Scientist: The target is a DUF5133 domain-containing protein from Streptomyces: MLSPHWYVVHELLSLLRSRERRAARSPLDSGARQARDDAAYTLCVLMGERSVAAAVEAAERHLARCRRAAPPGVATAPHRTR

The starting antibody Fv is: VH: QVQLVQSGAEVKKPGASVKVSCKGSGYNFLGFLIHWVRQAPGQRLEWIGEIFPLFGIIKYNQKFKGRVTLTVDISASTAYMELSSLRSEDTAVYYCAREQPGSTGFIAIWGQGTLVTVSS VL: DVVMTQSPLSLPVTPGEPASISCRSSQSLVDSGGYTFLNWYLQKPGQSPQLLIYGVSNRFSGVPDRFSGSGSGTDFTLKISRVEAEDVGVYYCMQDLHSPLTFGQGTKVEIK

The two are predicted to dock like this:
């Protein structure tokens, strides 16, 4: 069974954290809450977890494993266009 | 308006295959799990499997592994469930259902069902 | 597989009276984050199942407040405070934590 690519995990976790910050700043904005919930749901599916807390923990553990597999100081990930 | 519309009733002989379609509308098809569930006459609901279109992640109930295939056609916003080597015990109403996101996901929106009858 | 056991399997009711349906799971439905994955569905005659309650006690959109859910761990209850004629059908509990997802046997609620 193949683990998810670290880049996808990293981008999704970053997106979730960004949307959590937006929702916290605007607690009555239903659009901000929906965007957070959609990112959380997607991360749960990717990580095979049923809750956000478990999915975040699994994502963080996955990324930590991927960092240890890469040589120190060498950039091995594909570069995304800004 | 979120809707799931399934293909029409099917009559099959033992040993044949059936492919049921489930067209989603009114939402972003890629971002939601689609489940397949069946109900034989007078019996409880039985989960067959799930597919997440965005990542192509599929899970099967091991009871059906080897006979069931879940696929999607993203351009048509349609999910498919194919069941092969049909037996009379496979006579049931087959449902597709979509999860509703939230702090977790939960099955909320159901198709109308497709009756599949397997008889000699 | 997680076995979901409902009681009673048949529940004749008088309109206006309360009703209570029990569901027990063979394993805990609580995940590491503390969420409990227990849902209730109603299947009215000739219809697809419809969601009533998710996560033990949360009413789905459009579900009347006469429906309430409670419970913890492995022992759950659906209550209807005042049964109406439109509430007839088969009620299922379902767990969506453990694969495969599993349903209870159903409780047939009918007017006596």
């Amino acid at each position: 069974m193949l683990s998810p690519h670290w880049y996808v995990v990293h981008e999704l976790l970053s997106l979730l954290r960004s949307r959590e910050r937006r929702a916290a700043r605007s607690p009555l904005d239903s659009g901000a809450r929906q965007a957070r919930d959609d990112a959380a749901y997607t991360l749960c599916v990717l990580m095979g977890e049923r809750s956000v807390a478990a999915a975040v923990e699994a994502a963080e553990r996955h990324l930590a494993r991927c960092r240890r597999a890469a040589p120190p100081g060498v950039a091995t990930a594909p570069h995304r266009t800004r | 308006q979120v809707q799931l519309v399934q293909s029409g009733a099917e009559v099959k002989k033992p040993g044949a295959s059936v492919k049921v379609s489930c067209k989603g509308s009114g939402y972003n098809f890629l971002g939601f799990l689609i489940h397949w569930v069946r109900q034989a006459p007078g019996q409880r609901l039985e989960w067959i499997g799930e597919i997440f279109p965005l990542f192509g992640i599929i899970k099967y109930n091991q009871k059906f592994k080897g006979r069931v295939t879940l696929t999607v056609d993203i351009s048509a916003s349609t999910a498919y469930m194919e069941l092969s080597s049909l037996r009379s015990e496979d006579t049931a109403v087959y449902y597709c259902a979509r999860e509703q996101p939230g702090s977790t996901g939960f099955i909320a929106i159901w198709g109308q069902g497709t009756l599949v009858t397997v008889s000699s | 597989d997680v076995v979901m056991t409902q009681s009673p399997l048949s529940l004749p009711v008088t309109p206006g009276e309360p009703a209570s349906i029990s569901c027990r799971s063979s394993q805990s439905l609580v995940d590491s984050g503390g969420y409990t994955f227990l849902n209730w569905y109603l299947q009215k005659p000739g219809q697809s199942p419809q969601l009533l309650i998710y996560g033990v006690s949360n009413r789905f959109s459009g579900v009347p407040d006469r429906f309430s859910g409670s419970g913890s761990g492995t022992d759950f209850t659906l209550k209807i405070s005042r049964v109406e004629a439109e509430d007839v059908g088969v009620y299922y509990c379902m767990q969506d934590l453990h694969s495969p997802l599993t349903f209870g046997q159903g409780t047939k609620v009918e007017i006596k």

Where do they meet?

Colleague: The heavy chain covers target Tyr41, Thr42, Val45 and Leu46 on a helix, and both chains reach Arg50 and Ser51 in the following loop. All structures and effects here come from computation, not experiment. Numbering is sequential along each chain, and residues without a chain label are the target's.

Scientist: Heavy-chain p.Phe52Met and p.Thr104Ser replace residues resting on Val45 and Ser51, respectively. Is binding increased, decreased or unchanged?

Colleague: Decreased, by prediction. Methionine still meets Val45, but serine leaves Ser51 and only grazes Arg50, so lost packing may contribute.

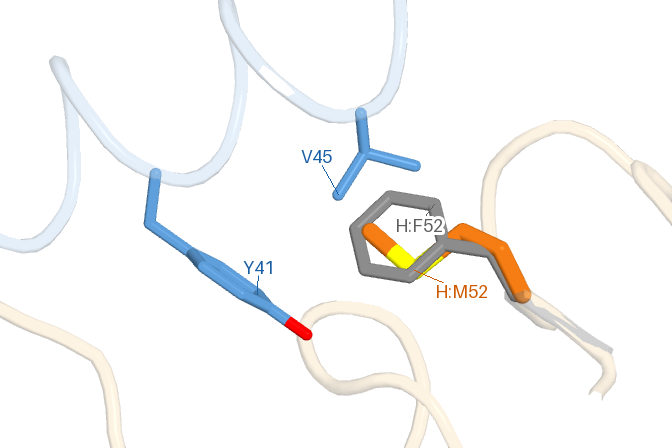
Heavy-chain p.Phe52Met near Tyr41 and Val45, with the old side chain gray, the new orange and the target's residues blue. Only one of the repeated predictions is pictured each time, with dashes for its possible hydrogen bonds; the text follows the consensus of the predictions, so the two can differ.

Scientist: Heavy-chain p.Gly31Lys and p.Phe32His change two residues that brush Tyr41. How does the interaction respond?

Colleague: It is predicted to strengthen, and both carry forward. Each still only brushes Tyr41, so the contacts don't explain the gain.

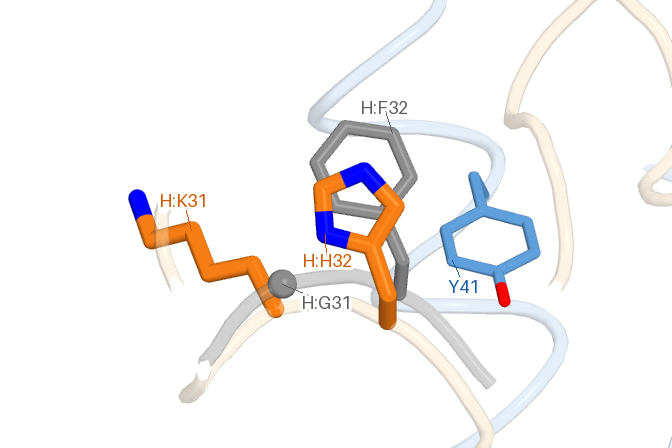
Heavy-chain p.Gly31Lys and p.Phe32His beside Tyr41.

Scientist: Heavy-chain p.Thr104Asp changes a residue now grazing Arg50, and light-chain p.Phe37Val a ring lying against it. Keep, cut or indifferent?

Colleague: Cut; predicted binding worsens greatly. Aspartate skims Arg50 and Ser51, while valine hardly reaches Arg50, probably leaving it less supported.

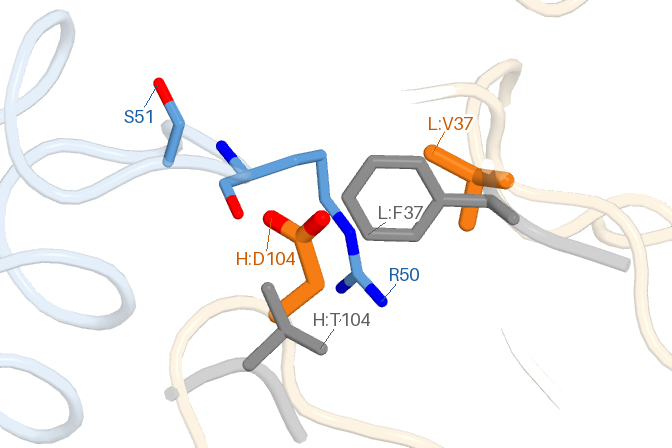
Heavy-chain p.Thr104Asp and light-chain p.Phe37Val with Arg50 and Ser51.

Scientist: Heavy-chain p.Ile57Asn replaces a contact with Val45, and heavy-chain p.Gly105His a glycine whose backbone hydrogen-bonds to Arg50. Would this design lose grip?

Colleague: No, its modelled grip tightens, making it the best design so far. Asparagine hydrogen-bonds to Val45's backbone and histidine to Arg50's, while its ring nestles against Tyr41, Cys44 and Arg50. Heavy-chain Lys59 also gains a bond to Gly48's backbone. Filling space while satisfying backbone groups probably helps, though neither replacement is tested alone.

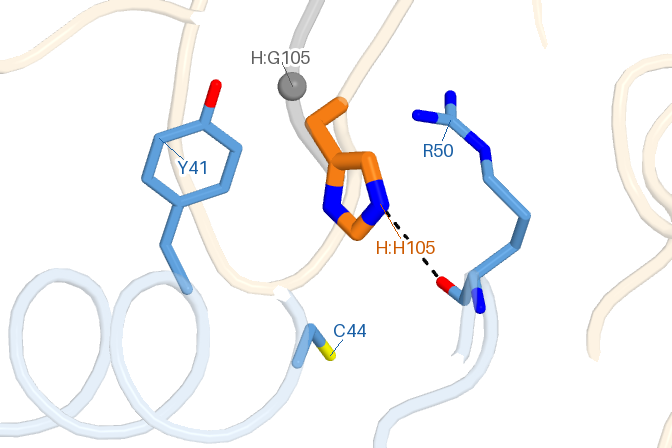
Heavy-chain p.Gly105His among Tyr41, Cys44 and Arg50.

Scientist: Heavy-chain p.Asn57Pro replaces that partner of Val45, and heavy-chain p.Gly102Asn a residue skimming Asp37 and Tyr41. How would you classify binding?

Colleague: Decreased, in the model. The new asparagine only grazes Tyr41, and heavy-chain Ser103 loses its bond to Asp37. Proline cannot donate a hydrogen bond and lets go of Val45, a plausible cost despite new contacts nearby.

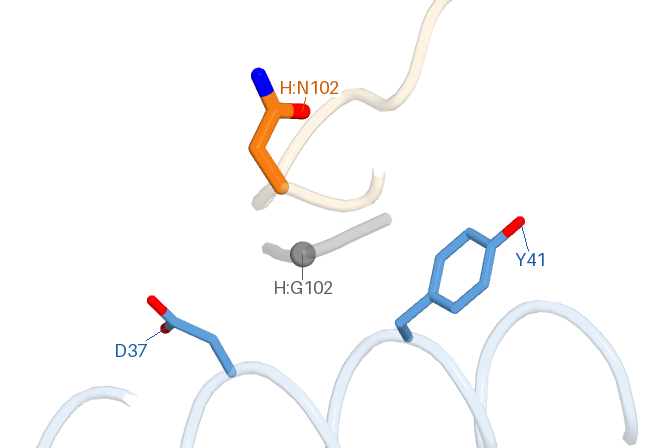
Heavy-chain p.Gly102Asn near Asp37 and Tyr41.

Scientist: Heavy-chain p.Glu99Arg changes a residue hydrogen-bonded to Tyr41 and salt-bridged to Arg50; light-chain p.Asp31Ile changes one bonded to Ser51. What happens to the interaction?

Colleague: It is predicted to weaken sharply. The complex cannot be placed reliably, so the new contacts are unknown. Arginine might repel Arg50, and isoleucine's side chain cannot hydrogen-bond.

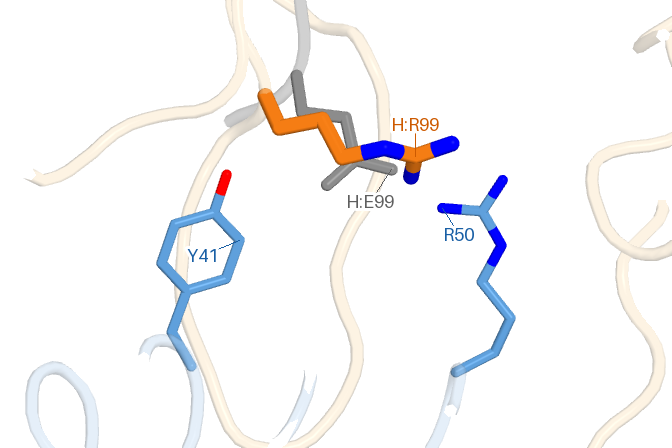
Heavy-chain p.Glu99Arg with Tyr41 and Arg50.

Scientist: Heavy-chain p.Leu33Glu replaces a side chain against Tyr41 and Val45, and heavy-chain p.Gly102Arg the glycine skimming Asp37 and Tyr41. Your call?

Colleague: Cut; expected binding is much worse. Glutamate keeps this position's backbone bond to Tyr41 but packs only against Val45. Arginine finds no salt bridge, and heavy-chain Ser103 releases Asp37. A charge beside nonpolar Val45 may be costly.

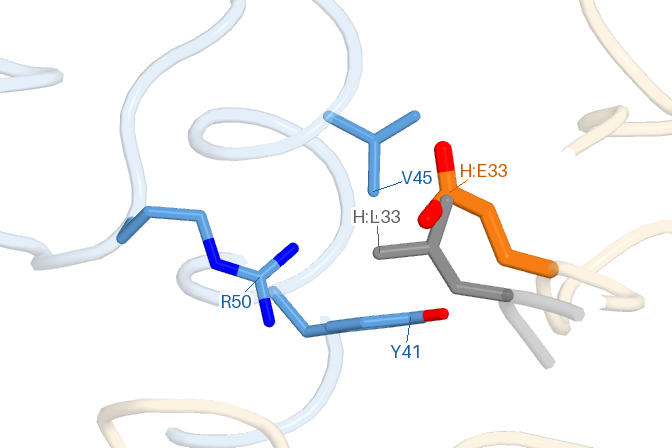
Heavy-chain p.Leu33Glu with Tyr41, Val45 and Arg50.

Scientist: Heavy-chain p.Ser103Pro replaces Asp37's hydrogen-bond partner, and light-chain p.Asp96Asn a residue holding Arg50 by a salt bridge and a backbone bond. Would the grip loosen?

Colleague: No, it is predicted to tighten, and this becomes the best design so far. Proline merely skims Asp37 and Val52, and asparagine skims Arg50. Arg50 also loses its bridge to heavy-chain Glu99 and pairs with heavy-chain Glu50 instead. The contacts alone don't explain the gain; proline may stiffen the loop favorably.

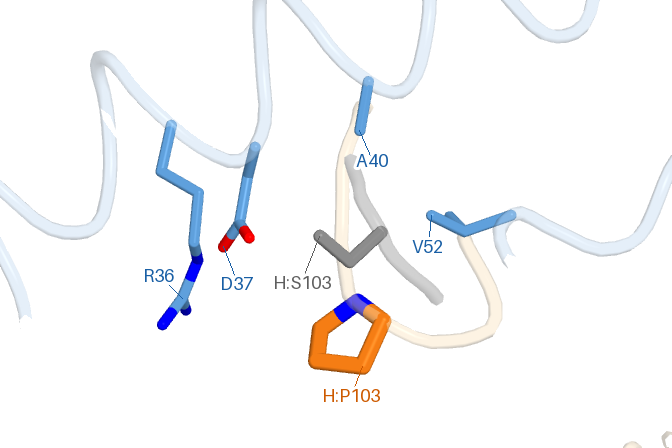
Heavy-chain p.Ser103Pro near Asp37 and Val52.

Scientist: Heavy-chain p.His32Leu changes a residue brushing Tyr41, and light-chain p.Leu101Trp one resting on Arg50. Does binding rise, fall or hold?

Colleague: It falls steeply, by prediction. Leucine settles against Tyr41 and tryptophan against Arg50, but Arg50 trades heavy-chain Glu50 back for heavy-chain Glu99. The bulky indole may disturb its surroundings.

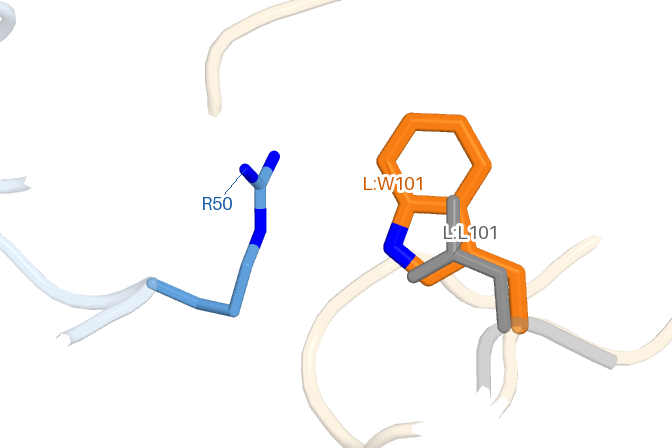
Light-chain p.Leu101Trp beside Arg50.

Scientist: Heavy-chain p.His105Tyr replaces the ring touching Tyr41 and bonding to Arg50's backbone; light-chain p.Asn96Gln lengthens a residue grazing Arg50. How is the interaction altered?

Colleague: It is greatly diminished in the model. Tyrosine contacts Tyr41, Cys44 and Arg50 without that bond, glutamine still grazes Arg50, and light-chain Ser99 loses its bond to Arg50. Two larger side chains may crowd this spot.

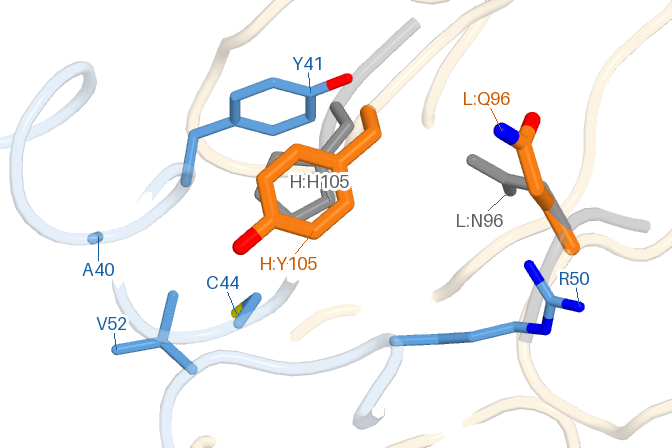
Heavy-chain p.His105Tyr and light-chain p.Asn96Gln around Tyr41, Cys44 and Arg50.

Scientist: Heavy-chain p.Pro101Asn changes a residue lying across Asp37, Asp38 and Tyr41, and light-chain p.Leu101Asn the leucine against Arg50. Keep, cut or indifferent?

Colleague: Cut; computed binding drops sharply. The heavy-chain asparagine bonds to Asp38 and retains Tyr41, but the light-chain one has no lasting contact. One new hydrogen bond apparently cannot repay the lost packing.

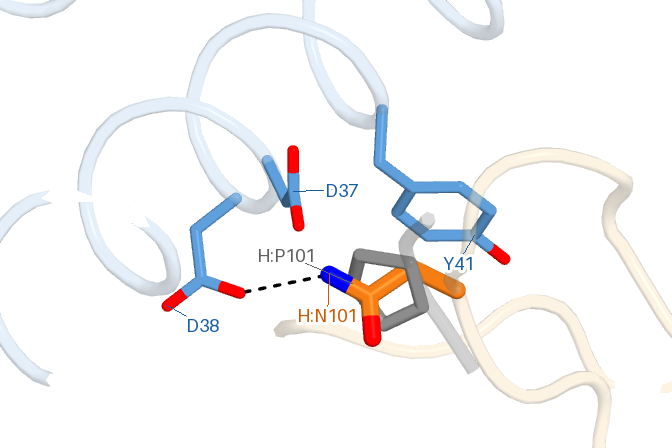
Heavy-chain p.Pro101Asn with Asp37, Asp38 and Tyr41.

Scientist: Heavy-chain p.Pro101Arg replaces that same proline, and light-chain p.Asp31Met the aspartate bonded to Ser51. Would this design lose grip?

Colleague: Yes, its predicted grip loosens. Arginine salt-bridges to Asp38 and bonds to its backbone and to Thr42, while methionine lies against Arg50 and Ser51 without a hydrogen bond. Losing proline's rigidity or the Ser51 bond may outweigh these additions.

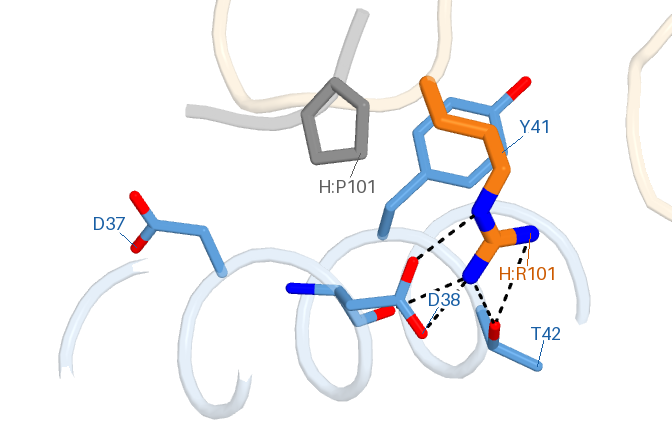
Heavy-chain p.Pro101Arg with Asp37, Asp38, Tyr41 and Thr42.

Scientist: Heavy-chain p.Glu99Asp shortens Tyr41's hydrogen-bond partner, and heavy-chain p.His105Met replaces the ring contacting Tyr41 and Arg50's backbone. Increased, decreased or unchanged?

Colleague: Predicted binding is about unchanged, so neither is adopted. Aspartate keeps the Tyr41 bond, and methionine fits against Tyr41, Cys44 and Arg50. Flexible packing may make up for histidine's hydrogen bond.

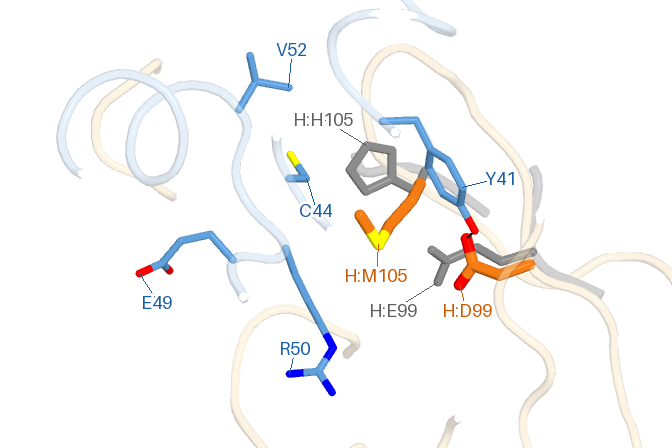
Heavy-chain p.Glu99Asp and p.His105Met around Tyr41, Cys44 and Arg50.

Scientist: Heavy-chain p.His32Asp and light-chain p.His98Glu replace histidines just reaching Tyr41 and Arg50, respectively. What becomes of the interaction?

Colleague: It is predicted to diminish. The contacts stay the same and offer no explanation, though partly shielding two new charges from water could carry a cost.

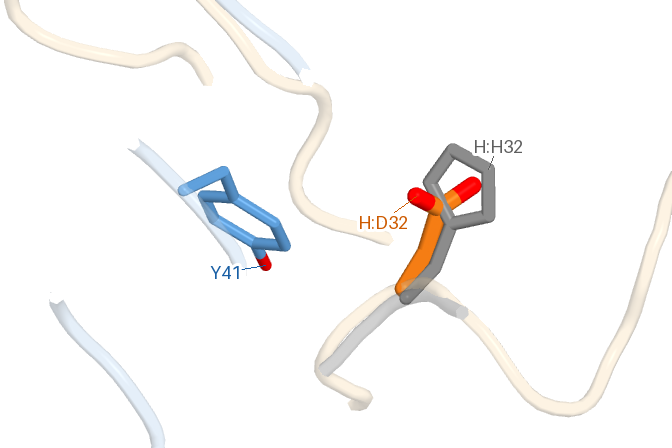
Heavy-chain p.His32Asp beside Tyr41.

Scientist: Heavy-chain p.Lys31Gly and p.His105Gly restore the starting glycines, where lysine brushes Tyr41 and histidine contacts Tyr41 and Arg50. Your call?

Colleague: Cut; modelled binding is far worse. Heavy-chain Gly31 still brushes Tyr41, but heavy-chain Gly105 holds nothing steadily. Heavy-chain Glu99 loses its Tyr41 bond and heavy-chain Pro101 its packing with Asp37 and Asp38, suggesting that histidine supports its neighbors.

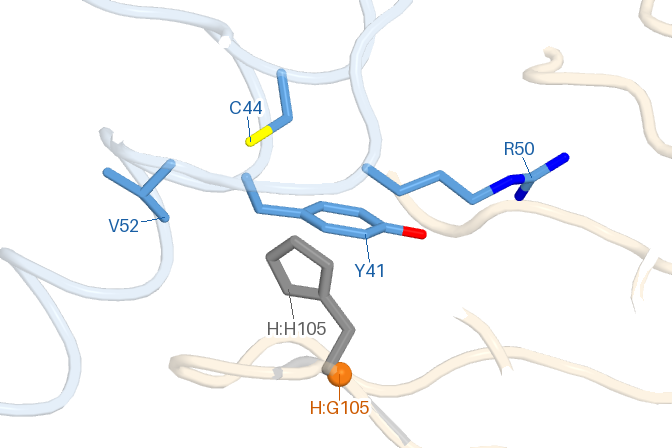
Heavy-chain p.His105Gly with Tyr41, Cys44 and Arg50.

Scientist: Now heavy-chain p.His105Gly comes with light-chain p.Asn96Ser, at the residue grazing Arg50. Would the grip loosen?

Colleague: Yes, greatly, by prediction. Serine still grazes Arg50, glycine again loses touch, and the heavy-chain Glu99 bond to Tyr41 again disappears. The repetition points to the missing histidine without isolating it.

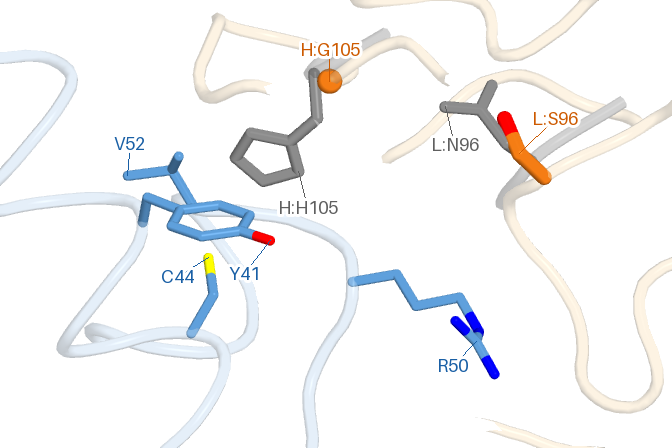
Heavy-chain p.His105Gly and light-chain p.Asn96Ser with Tyr41, Cys44 and Arg50.

Scientist: Heavy-chain p.Leu33Tyr changes the leucine against Tyr41 and Val45, and heavy-chain p.Lys59Ala a lysine bonded to Gly48's backbone, close to Arg50. How would you classify binding?

Colleague: Roughly unchanged in the model, so the best design so far stands. Tyrosine keeps the Val45 contact and backbone bond to Tyr41, alanine loses touch, and heavy-chain Phe55 leaves Thr42 and Leu46. Less repulsion near Arg50 may offset the losses.

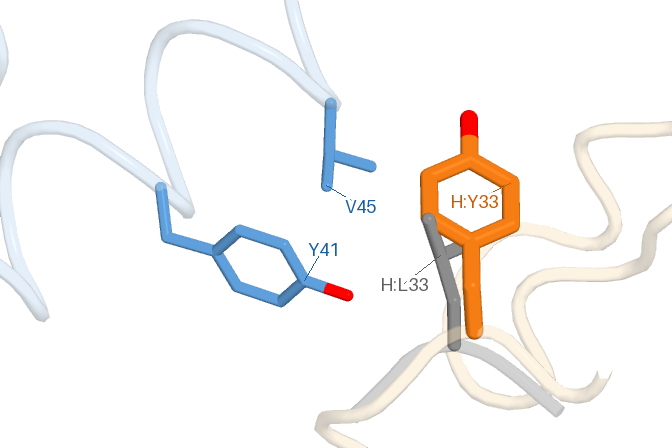
Heavy-chain p.Leu33Tyr beside Tyr41 and Val45.

Scientist: Heavy-chain p.Leu33Phe replaces that same leucine, and light-chain p.Asp31Ala the hydrogen-bond partner of Ser51. How does the interaction change?

Colleague: It is expected to weaken. Phenylalanine makes the same contacts as tyrosine, while alanine scarcely reaches Ser51, making that lost bond the likelier cause.

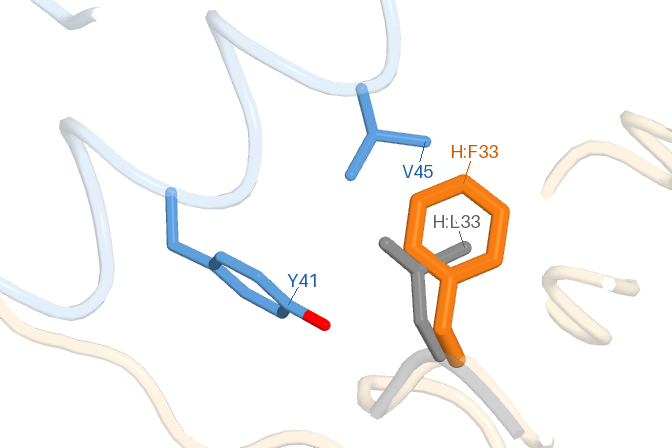
Heavy-chain p.Leu33Phe beside Tyr41 and Val45.

Scientist: Which design is best overall?

Colleague: The one combining heavy-chain p.Gly31Lys, p.Phe32His, p.Ile57Asn, p.Ser103Pro and p.Gly105His with light-chain p.Asp96Asn. Its interface is confidently modelled, and its predicted binding is far better than at the start: VH: QVQLVQSGAEVKKPGASVKVSCKGSGYNFLKHLIHWVRQAPGQRLEWIGEIFPLFGNIKYNQKFKGRVTLTVDISASTAYMELSSLRSEDTAVYYCAREQPGPTHFIAIWGQGTLVTVSS VL: DVVMTQSPLSLPVTPGEPASISCRSSQSLVDSGGYTFLNWYLQKPGQSPQLLIYGVSNRFSGVPDRFSGSGSGTDFTLKISRVEAEDVGVYYCMQNLHSPLTFGQGTKVEIK

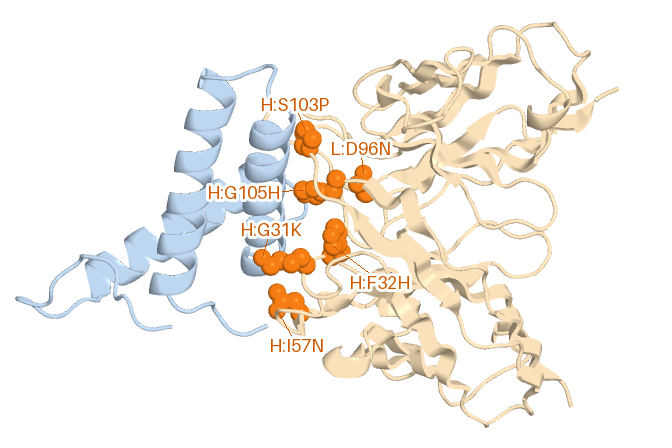
The final complex, with the target pale blue, the binder pale orange and side chains differing from the start as orange spheres.

Scientist: So what does this target want from a binder?

Colleague: Replacements come in pairs, so individual preferences are inferences. Along the helix, the predictions favor nonpolar packing from heavy-chain Leu33, Phe52, Phe55 and Pro101, an acid at heavy-chain 99 bonding to Tyr41, and a donor at heavy-chain 57 for Val45's backbone. At heavy-chain 105, they favor histidine, or perhaps methionine, filling the space between Tyr41 and Arg50.

At the loop, they favor surrounding Arg50 with heavy-chain Glu50, light-chain Ser99 and light-chain Leu101, while light-chain Asp31 bonds to Ser51 and light-chain 37 stays aromatic.

They disfavor glycine or tyrosine at heavy-chain 105, an acid at heavy-chain 33, a positive charge at heavy-chain 99, nonpolar residues at light-chain 31, and bulky or polar ones at light-chain 101. Nor do they reward trading heavy-chain Pro101 for extra polar contacts.